# Recognition of a DUF4296 domain-containing protein by a nanobody

The target is a DUF4296 domain-containing protein from Flavobacteriia.

Target sequence: MKKVIYLCVVFAIFGCSKNPVQQPKVLLDEETMENILFDVAILQSAKANSPEVLQSNNIDTKDFIYKKYKIDSATYHQNNRYYAGDVRKHKHMHKRVLARLEELTKSQTNTITK

Starting nanobody, numbered sequentially rather than by an antibody scheme: QVQLQESGGGLVQPGGSLRLSCAASGFIFDDHLIYWVRQAPEKGLEWVSVIIVYLGLVYYADSVKGRFTVSRDNAKNTLYLQMNSLKPEDAAQYYCAKRAYTAGGESVLVRGQGTQVTVSS

Predicted structure:
């Protein structure tokens, strides 16, 4: 009886520990998160391929993101985890980030407004 | 309110040089990607360059590579386009532009009024 109850409690705890991603204390909107992901992708590419560019511009990649978006490390990581847990939204954001990166070299112009 | 103001256009002889300026207000250049685009009469917008301002990395259209140089002055929130070895084909209205995203997630280019570059033949 105790072993069966213990097993049921253990399975219930593990079942209840299903990993729904916790909402951040400060939830960044989708547009802001996409902009962060875009900047991170650019900075990581620079770090891998042209680290002297970061050095000559005095850029620490993490510090740059935190200052630009006025967030701390906890807010950044909580939101990054939260959005990554929404598979469909994460895929759409990733596709848009890739499209923005490809635009950098193509010279395509969109609707012009003033 | 984001605003861009181009200046420095004028008349120049073939082979001459000209420096355009792009002054920003309502945002800080250092956080953004800024484009130079141009439009000749009865033509669409032609991409000239893009700068990733915070990295100082610049990409150029093949038609201007080696002749045009983009630089920045962060203290003045101003971007420059140095144009050397100008050709009649470079004559156009020149704009600096920033991307903005609409509520629907589509991107548009926000540009200034432009500055005219004329190359006498």
């Amino acid at each position: 009886m105790k072993k069966v109850i213990y097993l049921c409690v253990v399975f219930a705890i593990f079942g209840c520990s299903k990993n729904p991603v916790q909402q951040p204390k400060v939830l960044l909107d989708e547009e802001t998160m996409e902009n962060i992901l875009f900047d991170v992708a650019i900075l990581q590419s620079a770090k891998a391929n042209s680290p002297e560019v970061l050095q000559s511009n005095n850029i620490d990649t993490k510090d740059f993101i935190y200052k630009k978006y006025k967030i701390d490390s906890a807010t950044y990581h909580q939101n990054n985890r939260y959005y990554a847990g929404d598979v469909r939204k994460h895929k759409h954001m990733h596709k848009r980030v890739l499209a923005r990166l490809e635009e950098l070299t193509k010279s395509q112009t969109n609707t012009i407004t003033k | 309110q984001v605003q861009l103001q181009e200046s420095g256009g004028g008349l120049v002889q073939p082979g001459g040089s000209l420096r355009l300026s792009c002054a920003a207000s309502g945002f800080i250049f250092d956080d953004h990607l800024i484009y130079w685009v141009r439009q000749a009469p009865e033509k669409g917008l032609e991409w000239v360059s893009v700068i990733i301002v915070y990295l100082g990395l610049v990409y150029y259209a093949d038609s201007v590579k080696g002749r045009f140089t983009v630089s920045r002055d962060n203290a003045k929130n101003t971007l420059y386009l140095q144009m050397n070895s100008l050709k009649p084909e470079d004559a156009a209205q020149y704009y600096c532009a920033k991307r903005a995203y609409t509520a629907g997630g589509e991107s548009v280019l926000v540009r200034g009024q432009g500055t005219q570059v004329t190359v006498s033949s």

The structures and binding changes described here are computational predictions, not experimental observations.

## Step 1: L33W and G56S

Together, L33W in CDR1 and G56S in CDR2 are predicted to diminish binding. In the starting nanobody, L33 rests against target F38 and L104, a hydrophobic surface suited to an aliphatic side chain, while binder G56 has no lasting contact. The variant cannot be placed reliably on the target, so its contacts are unknown.

Tryptophan may be too bulky for this surface, or serine may restrict a backbone that needs glycine's flexibility. The paired mutations leave both possibilities open, and the starting sequence remains the working design.

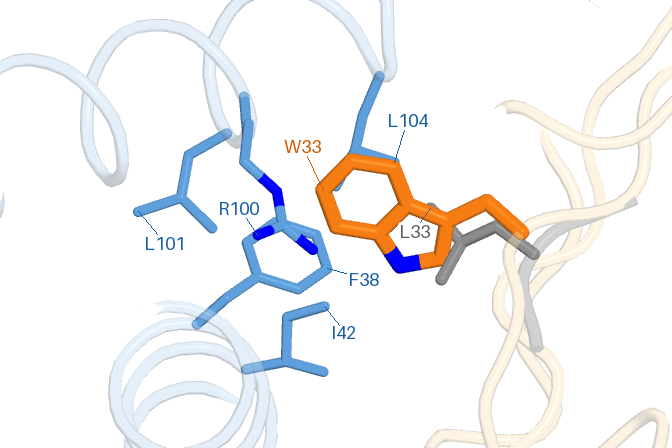
L33W, with the variant overlaid on the earlier pose, showing the old side chain in gray, the new one in orange and target F38, I42, R100, L101 and L104 in blue. In every panel, a dashed line is a polar contact in that particular model; some don't hold up in repeat predictions, and the text doesn't count them.

## Step 2: I52F

Predicted affinity falls with I52F in CDR2. Binder I52 lies against I42 on a target helix, pairing two branched aliphatic side chains. The phenylalanine variant yields no dependable model of the complex. Because both residues are hydrophobic, shape is the likelier difficulty: a broad, rigid ring may not fit where isoleucine does. I52 is retained.

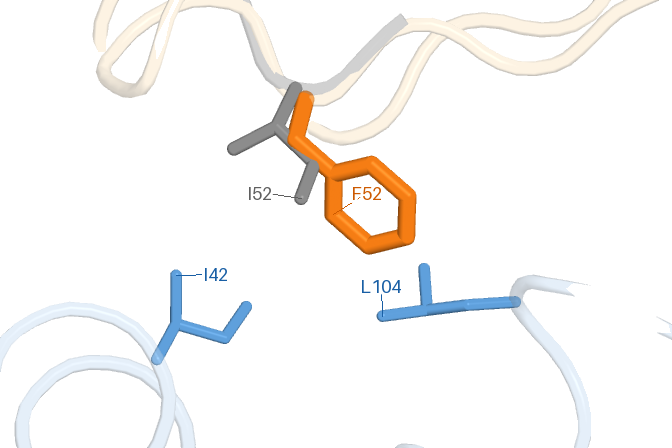
I52F, with the variant superimposed on the earlier pose, beside target I42 and L104.

## Step 3: L33V

The CDR1 mutation L33V is predicted to boost binding. Leucine reaches both F38 and L104 of the target, whereas the shorter valine keeps only the contact with F38. Nearby, binder Y35 now settles against target L104 and forms a hydrogen bond with target E103.

A plausible reading is that trimming position 33 preserves its hydrophobic contact while making room for the tyrosine, which offers both a ring for packing and a hydroxyl for the glutamate. L33V enters the working design.

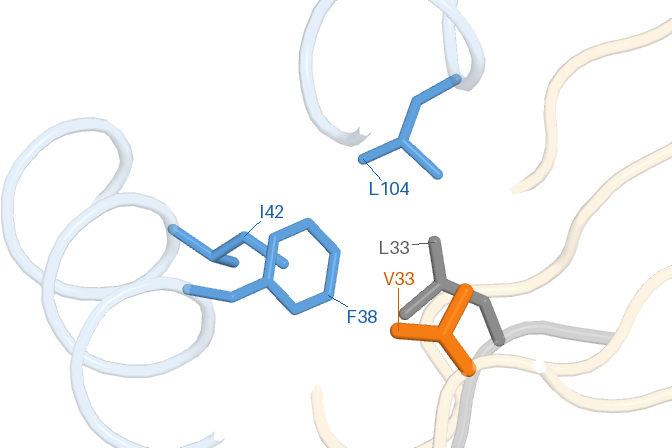
L33V with target F38, I42 and L104.

## Step 4: D30S

With D30S in CDR1, predicted binding is improved. Neither aspartate nor serine makes a persistent contact with the target. Elsewhere, binder framework residue R72 regains a hydrogen bond to target N57 that was present in the starting complex, and binder Y35 loses its packing against target E103 and L104.

Removing a negative charge could alter the loop's conformation or its electrostatic surroundings, but these mixed changes do not clearly explain the gain. D30S is carried forward alongside L33V.

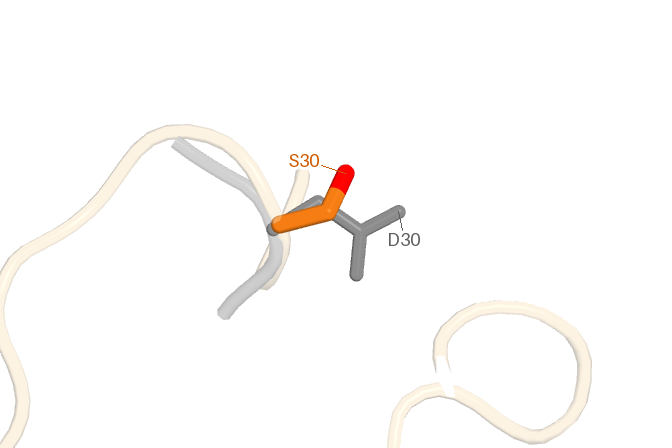
D30S, with no target residue near enough to be drawn.

## Step 5: G56I

Predicted affinity falls sharply when CDR2 receives G56I. The glycine has no stable partner on the target, and no reliable bound arrangement emerges for the isoleucine variant.

Glycine can adopt backbone angles that are costly for other residues, especially β-branched ones. The mutation may therefore distort the loop that presents binder Y54 and L55, or simply crowd it. Either reading is compatible with step 1, although G56S is not isolated there. The working design keeps G56.

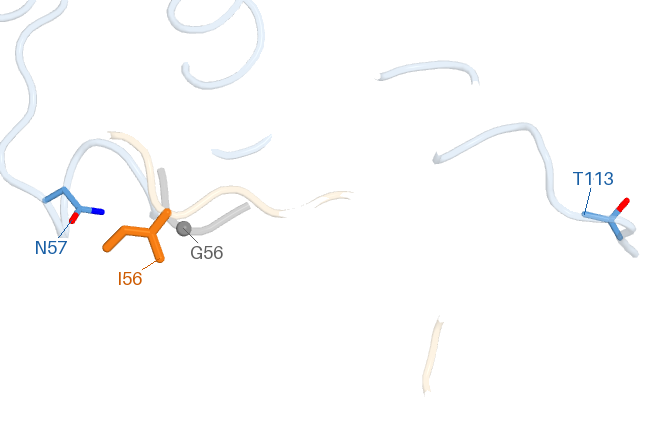
G56I with target N57 and T113.

## Step 6: Y54W and L57H

The CDR2 pair Y54W and L57H is predicted to diminish binding greatly. Binder Y54 nestles among target I42, L43, I59 and F64 and hydrogen-bonds to target D39. Binder L57 has no consistent contact at this stage, although it meets target V53 in the starting complex. The variant's position on the target is uncertain.

Tyrosine suits a hydrophobic site with an acidic residue at its edge, and tryptophan is larger and lacks the hydroxyl. Histidine also makes position 57 more polar, however, so the loss cannot be assigned to either mutation. Neither is kept.

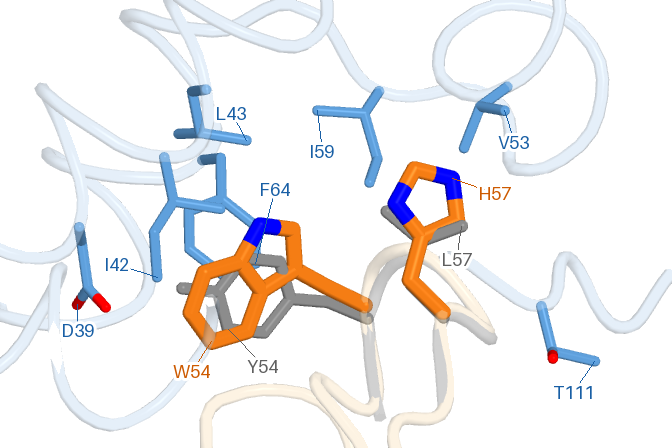
Y54W and L57H, with the variant overlaid on the earlier pose, among target D39, I42, L43, V53, I59, F64 and T111.

## Step 7: Y54L

With Y54L alone, predicted binding is greatly reduced. The model offers no trustworthy placement for this variant. Leucine is chemically compatible with the target residues around the tyrosine ring, I42, L43, I59 and F64, but it is shorter and its side chain cannot hydrogen-bond to target D39. Hydrophobicity alone appears insufficient at this site, and Y54 stays.

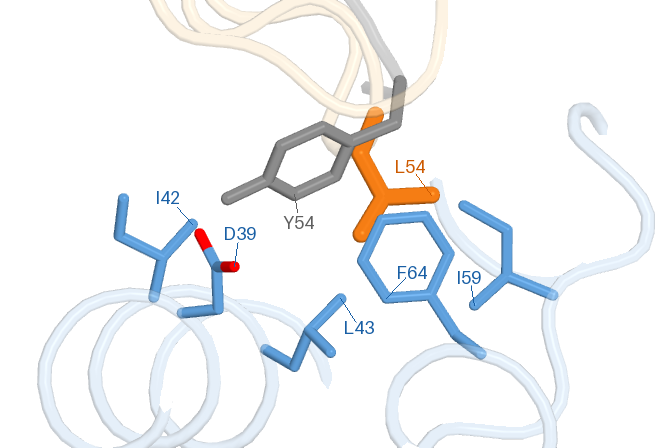
Y54L, with the variant set onto the earlier pose, near target D39, I42, L43, I59 and F64.

## Step 8: D31T

The CDR1 mutation D31T makes predicted affinity fall steeply. In the working design, D31 lies against target F64 and K68 and has a backbone hydrogen bond with K68. The variant docks differently, with T31 against target L104 instead.

A backbone bond could in principle survive substitution, but here the whole arrangement changes. The aspartate's negative charge near the target lysine may help to hold CDR1 in place, or the branched threonine may reshape the loop. The working design retains D31.

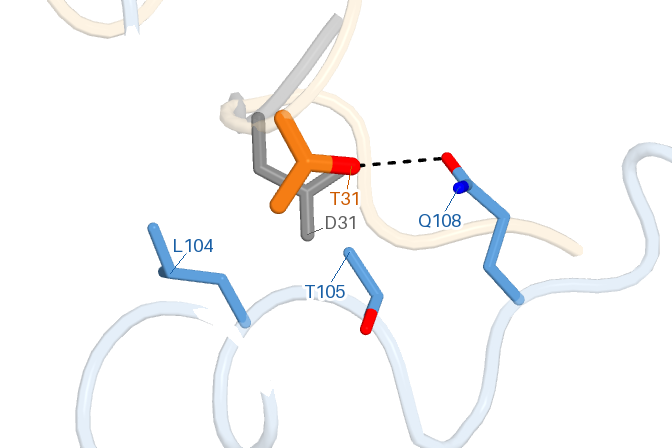
D31T, with the old binder overlaid on the new pose, beside target L104, T105 and Q108.

## Step 9: Y59L

Y59L in CDR2 is predicted to diminish binding severely. The tyrosine only grazes target L104, yet the leucine variant has no well-defined position on the target. So light a contact does not account for so large a loss. The aromatic ring may support the nanobody's own binding surface in a way that leucine cannot. The mutation is dropped.

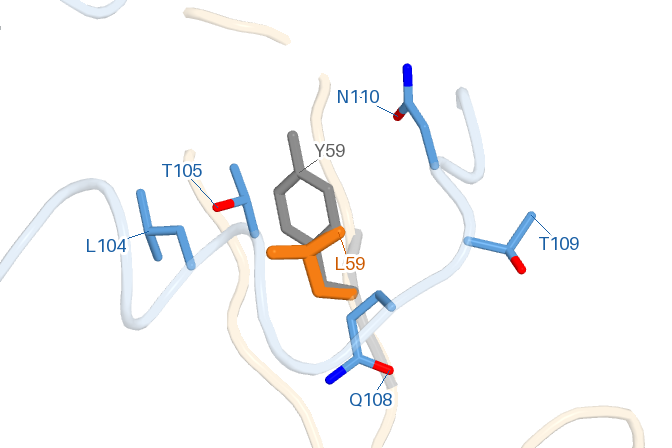
Y59L, with the variant superimposed on the earlier pose, near target L104, T105, Q108, T109 and N110.

## Step 10: G104H and V108T

Predicted affinity rises with G104H and V108T, both in CDR3. Binder position 104 makes no sustained contact as either glycine or histidine. Binder V108 also lacks a partner, while its replacement T108 brushes target K114. In the same loop, binder R99 gains a hydrogen bond to target T113, and binder Y101 loses one to target R100.

Threonine resembles valine in shape but is more polar, which may suit the neighborhood of the target's terminal lysine. Histidine could equally be influencing the loop's conformation, so the gain belongs to the pair. Both join the working design.

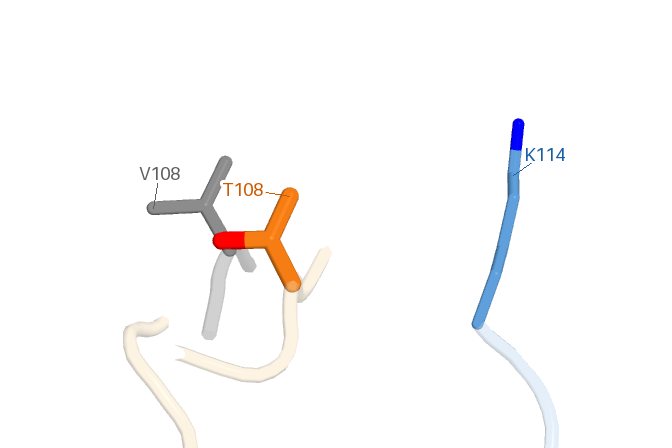
V108T with target K114.

## Step 11: L55V and H104G

Combining L55V in CDR2 with the CDR3 reversion H104G reduces predicted binding. Binder L55 sits against target V53 and has a backbone hydrogen bond with target N57. Valine makes only glancing contact with target I42, L43, A46, V53, L54, N57 and I59, and binder L57 also loses its hold on target V53. Binder position 104 remains without a steady partner.

The contacts suggest that valine is too short to seat this part of CDR2, but a contribution from H104G cannot be excluded. The working design keeps L55 and H104.

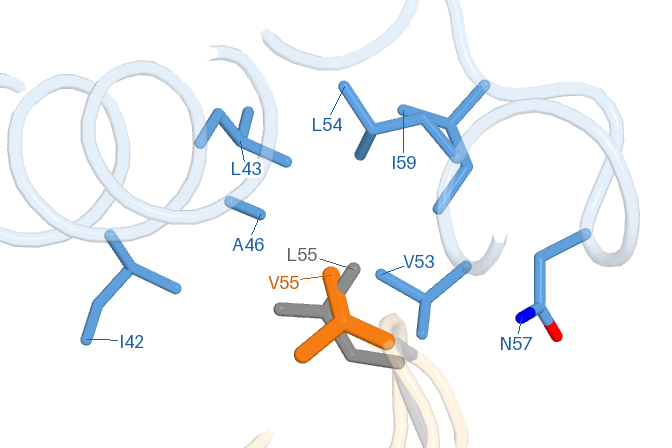
L55V among target I42, L43, A46, V53, L54, N57 and I59.

## Step 12: Y59S

Predicted binding is much reduced by Y59S. As before, the tyrosine has only marginal contact with target L104, and the variant gives no credible docked structure. A small polar residue thus fares poorly here, as the aliphatic leucine does. Both lack tyrosine's ring and reach, which suggests a structural role that the target contacts do not reveal. Y59 remains.

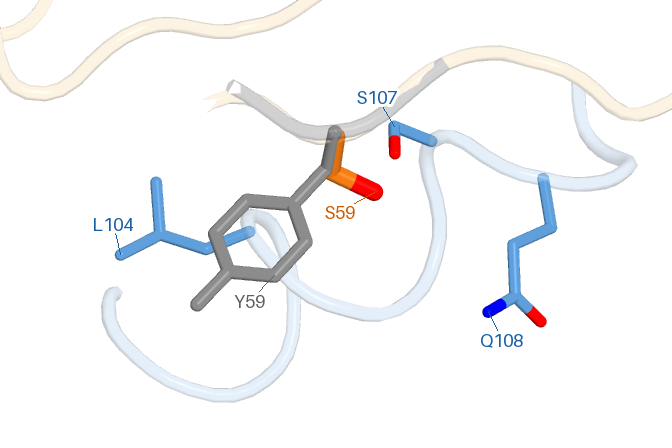
Y59S, with the variant overlaid on the earlier pose, beside target L104, S107 and Q108.

## Step 13: Y54H

With Y54H, predicted affinity falls substantially. In the current working design, Y54 hydrogen-bonds to target D39 and fits against target I42, L43 and F64. Where the histidine variant would sit is unresolved.

Histidine is aromatic and can form hydrogen bonds, but it is smaller and more polar than tyrosine. Taken with the leucine and tryptophan variants, this suggests that the site favors a hydrophobic ring of the proper size with a donor positioned to reach target D39. Y54 is kept.

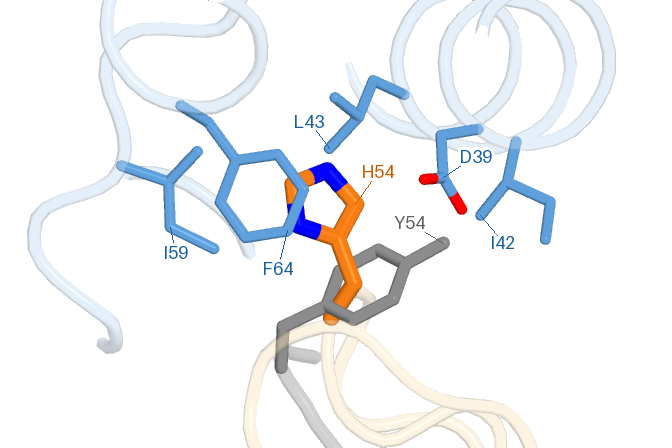
Y54H, with the variant set onto the earlier pose, among target D39, I42, L43, I59 and F64.

## Step 14: T108D

Predicted binding is essentially unchanged by T108D in CDR3. Like threonine, aspartate merely skims target K114, and no salt bridge appears despite the opposite charges. Binder R99 loses its hydrogen bond to target T113 at no evident net cost, which cautions against crediting that bond alone for step 10. The working design continues with T108.

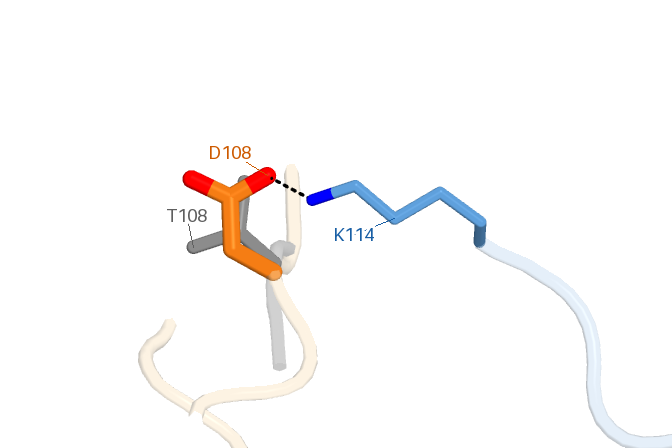
T108D with target K114.

## Step 15: H32N

H32N in CDR1 is predicted to boost binding. Neither histidine nor asparagine engages the target consistently. The new feature elsewhere is that binder framework residue R111 comes close to target K114, a meeting of positive charges that would ordinarily be unfavorable.

The contacts therefore do not explain the improvement. An effect on the loop between binder D31 and V33 is possible but unproven. H32N is carried forward.

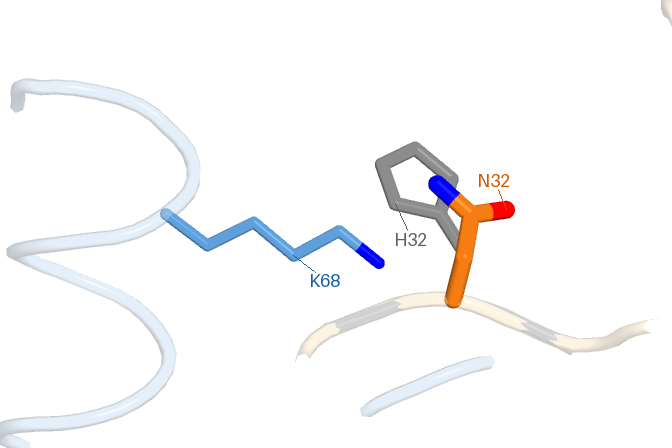
H32N with target K68.

## Step 16: V33L

Restoring the original leucine through V33L greatly reduces predicted binding. Leucine keeps the contact with target F38 and again reaches target L104. Binder W47 also gains packing against target Q108, and binder Y101 a hydrogen bond to target E103. In exchange, binder Y35 loses its hydrogen bond to target E103 and its packing against target E103 and I112.

This mirrors step 3: in both backgrounds, valine accompanies the Y35 hydrogen bond and better predicted binding. Leucine's extra reach seems to cost its neighbor more than the added contacts repay. V33 stays.

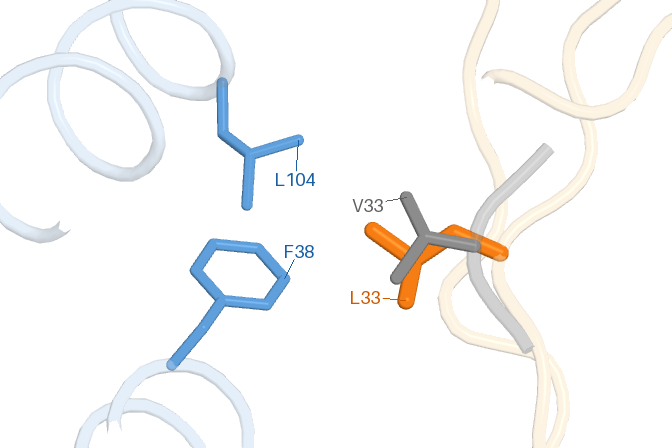
V33L with target F38 and L104.

## The resulting design

The best design is the one reached in step 15, carrying D30S, H32N, L33V, G104H and V108T. Its predicted binding is greatly improved over the starting nanobody, and its interface is modelled with confidence.

Final sequence: QVQLQESGGGLVQPGGSLRLSCAASGFIFSDNVIYWVRQAPEKGLEWVSVIIVYLGLVYYADSVKGRFTVSRDNAKNTLYLQMNSLKPEDAAQYYCAKRAYTAHGESTLVRGQGTQVTVSS

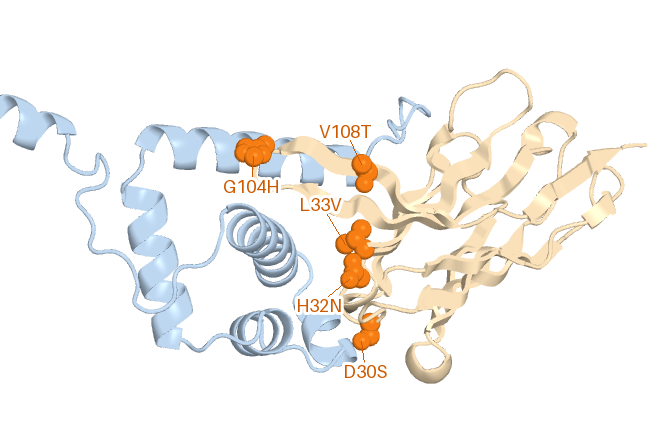
The whole final complex, with the target in pale blue, the binder in pale orange and the side chains that differ from the start as orange spheres.

## What this target wants from a binder

The predictions favor a hydrophobic CDR2 laid against the target's helical surface. Binder position 54 calls for tyrosine, with its ring among target I42, L43, I59 and F64 and a hydrogen bond to target D39. Around it, aliphatic binder residues match aliphatic partners: I52 meets target I42, while L55 and L57 meet target V53. Binder L55, through a backbone bond, and R72 both engage target N57. Glycine is favored at binder position 56, and tyrosine at 59, where it rests on target T105 in the final model.

In CDR1, the predictions favor aspartate at 31 beside target F64 and K68, and a compact valine at 33 against target F38, apparently leaving binder Y35 free to bond with target E103. Small, neutral polar residues are preferred at 30 and 32, although neither makes a steady contact.

Toward the target's C-terminus, binder R99 forms a salt bridge with target E103 and hydrogen-bonds to target T113, while binder Y101 lies against target R100. Binder Y35, V37, L45, W47 and L109 gather around target I112. These roles rest on modelled contacts alone, since none of these binder residues is mutated. Binder H104 and T108 are favored as a pair, with aspartate doing about as well at 108.

The predictions argue against replacing binder Y54 or Y59, placing threonine at 31, or adding bulk at 33, 52 or 56. Shortening binder L55 is also suspect, although that mutation is never tested alone.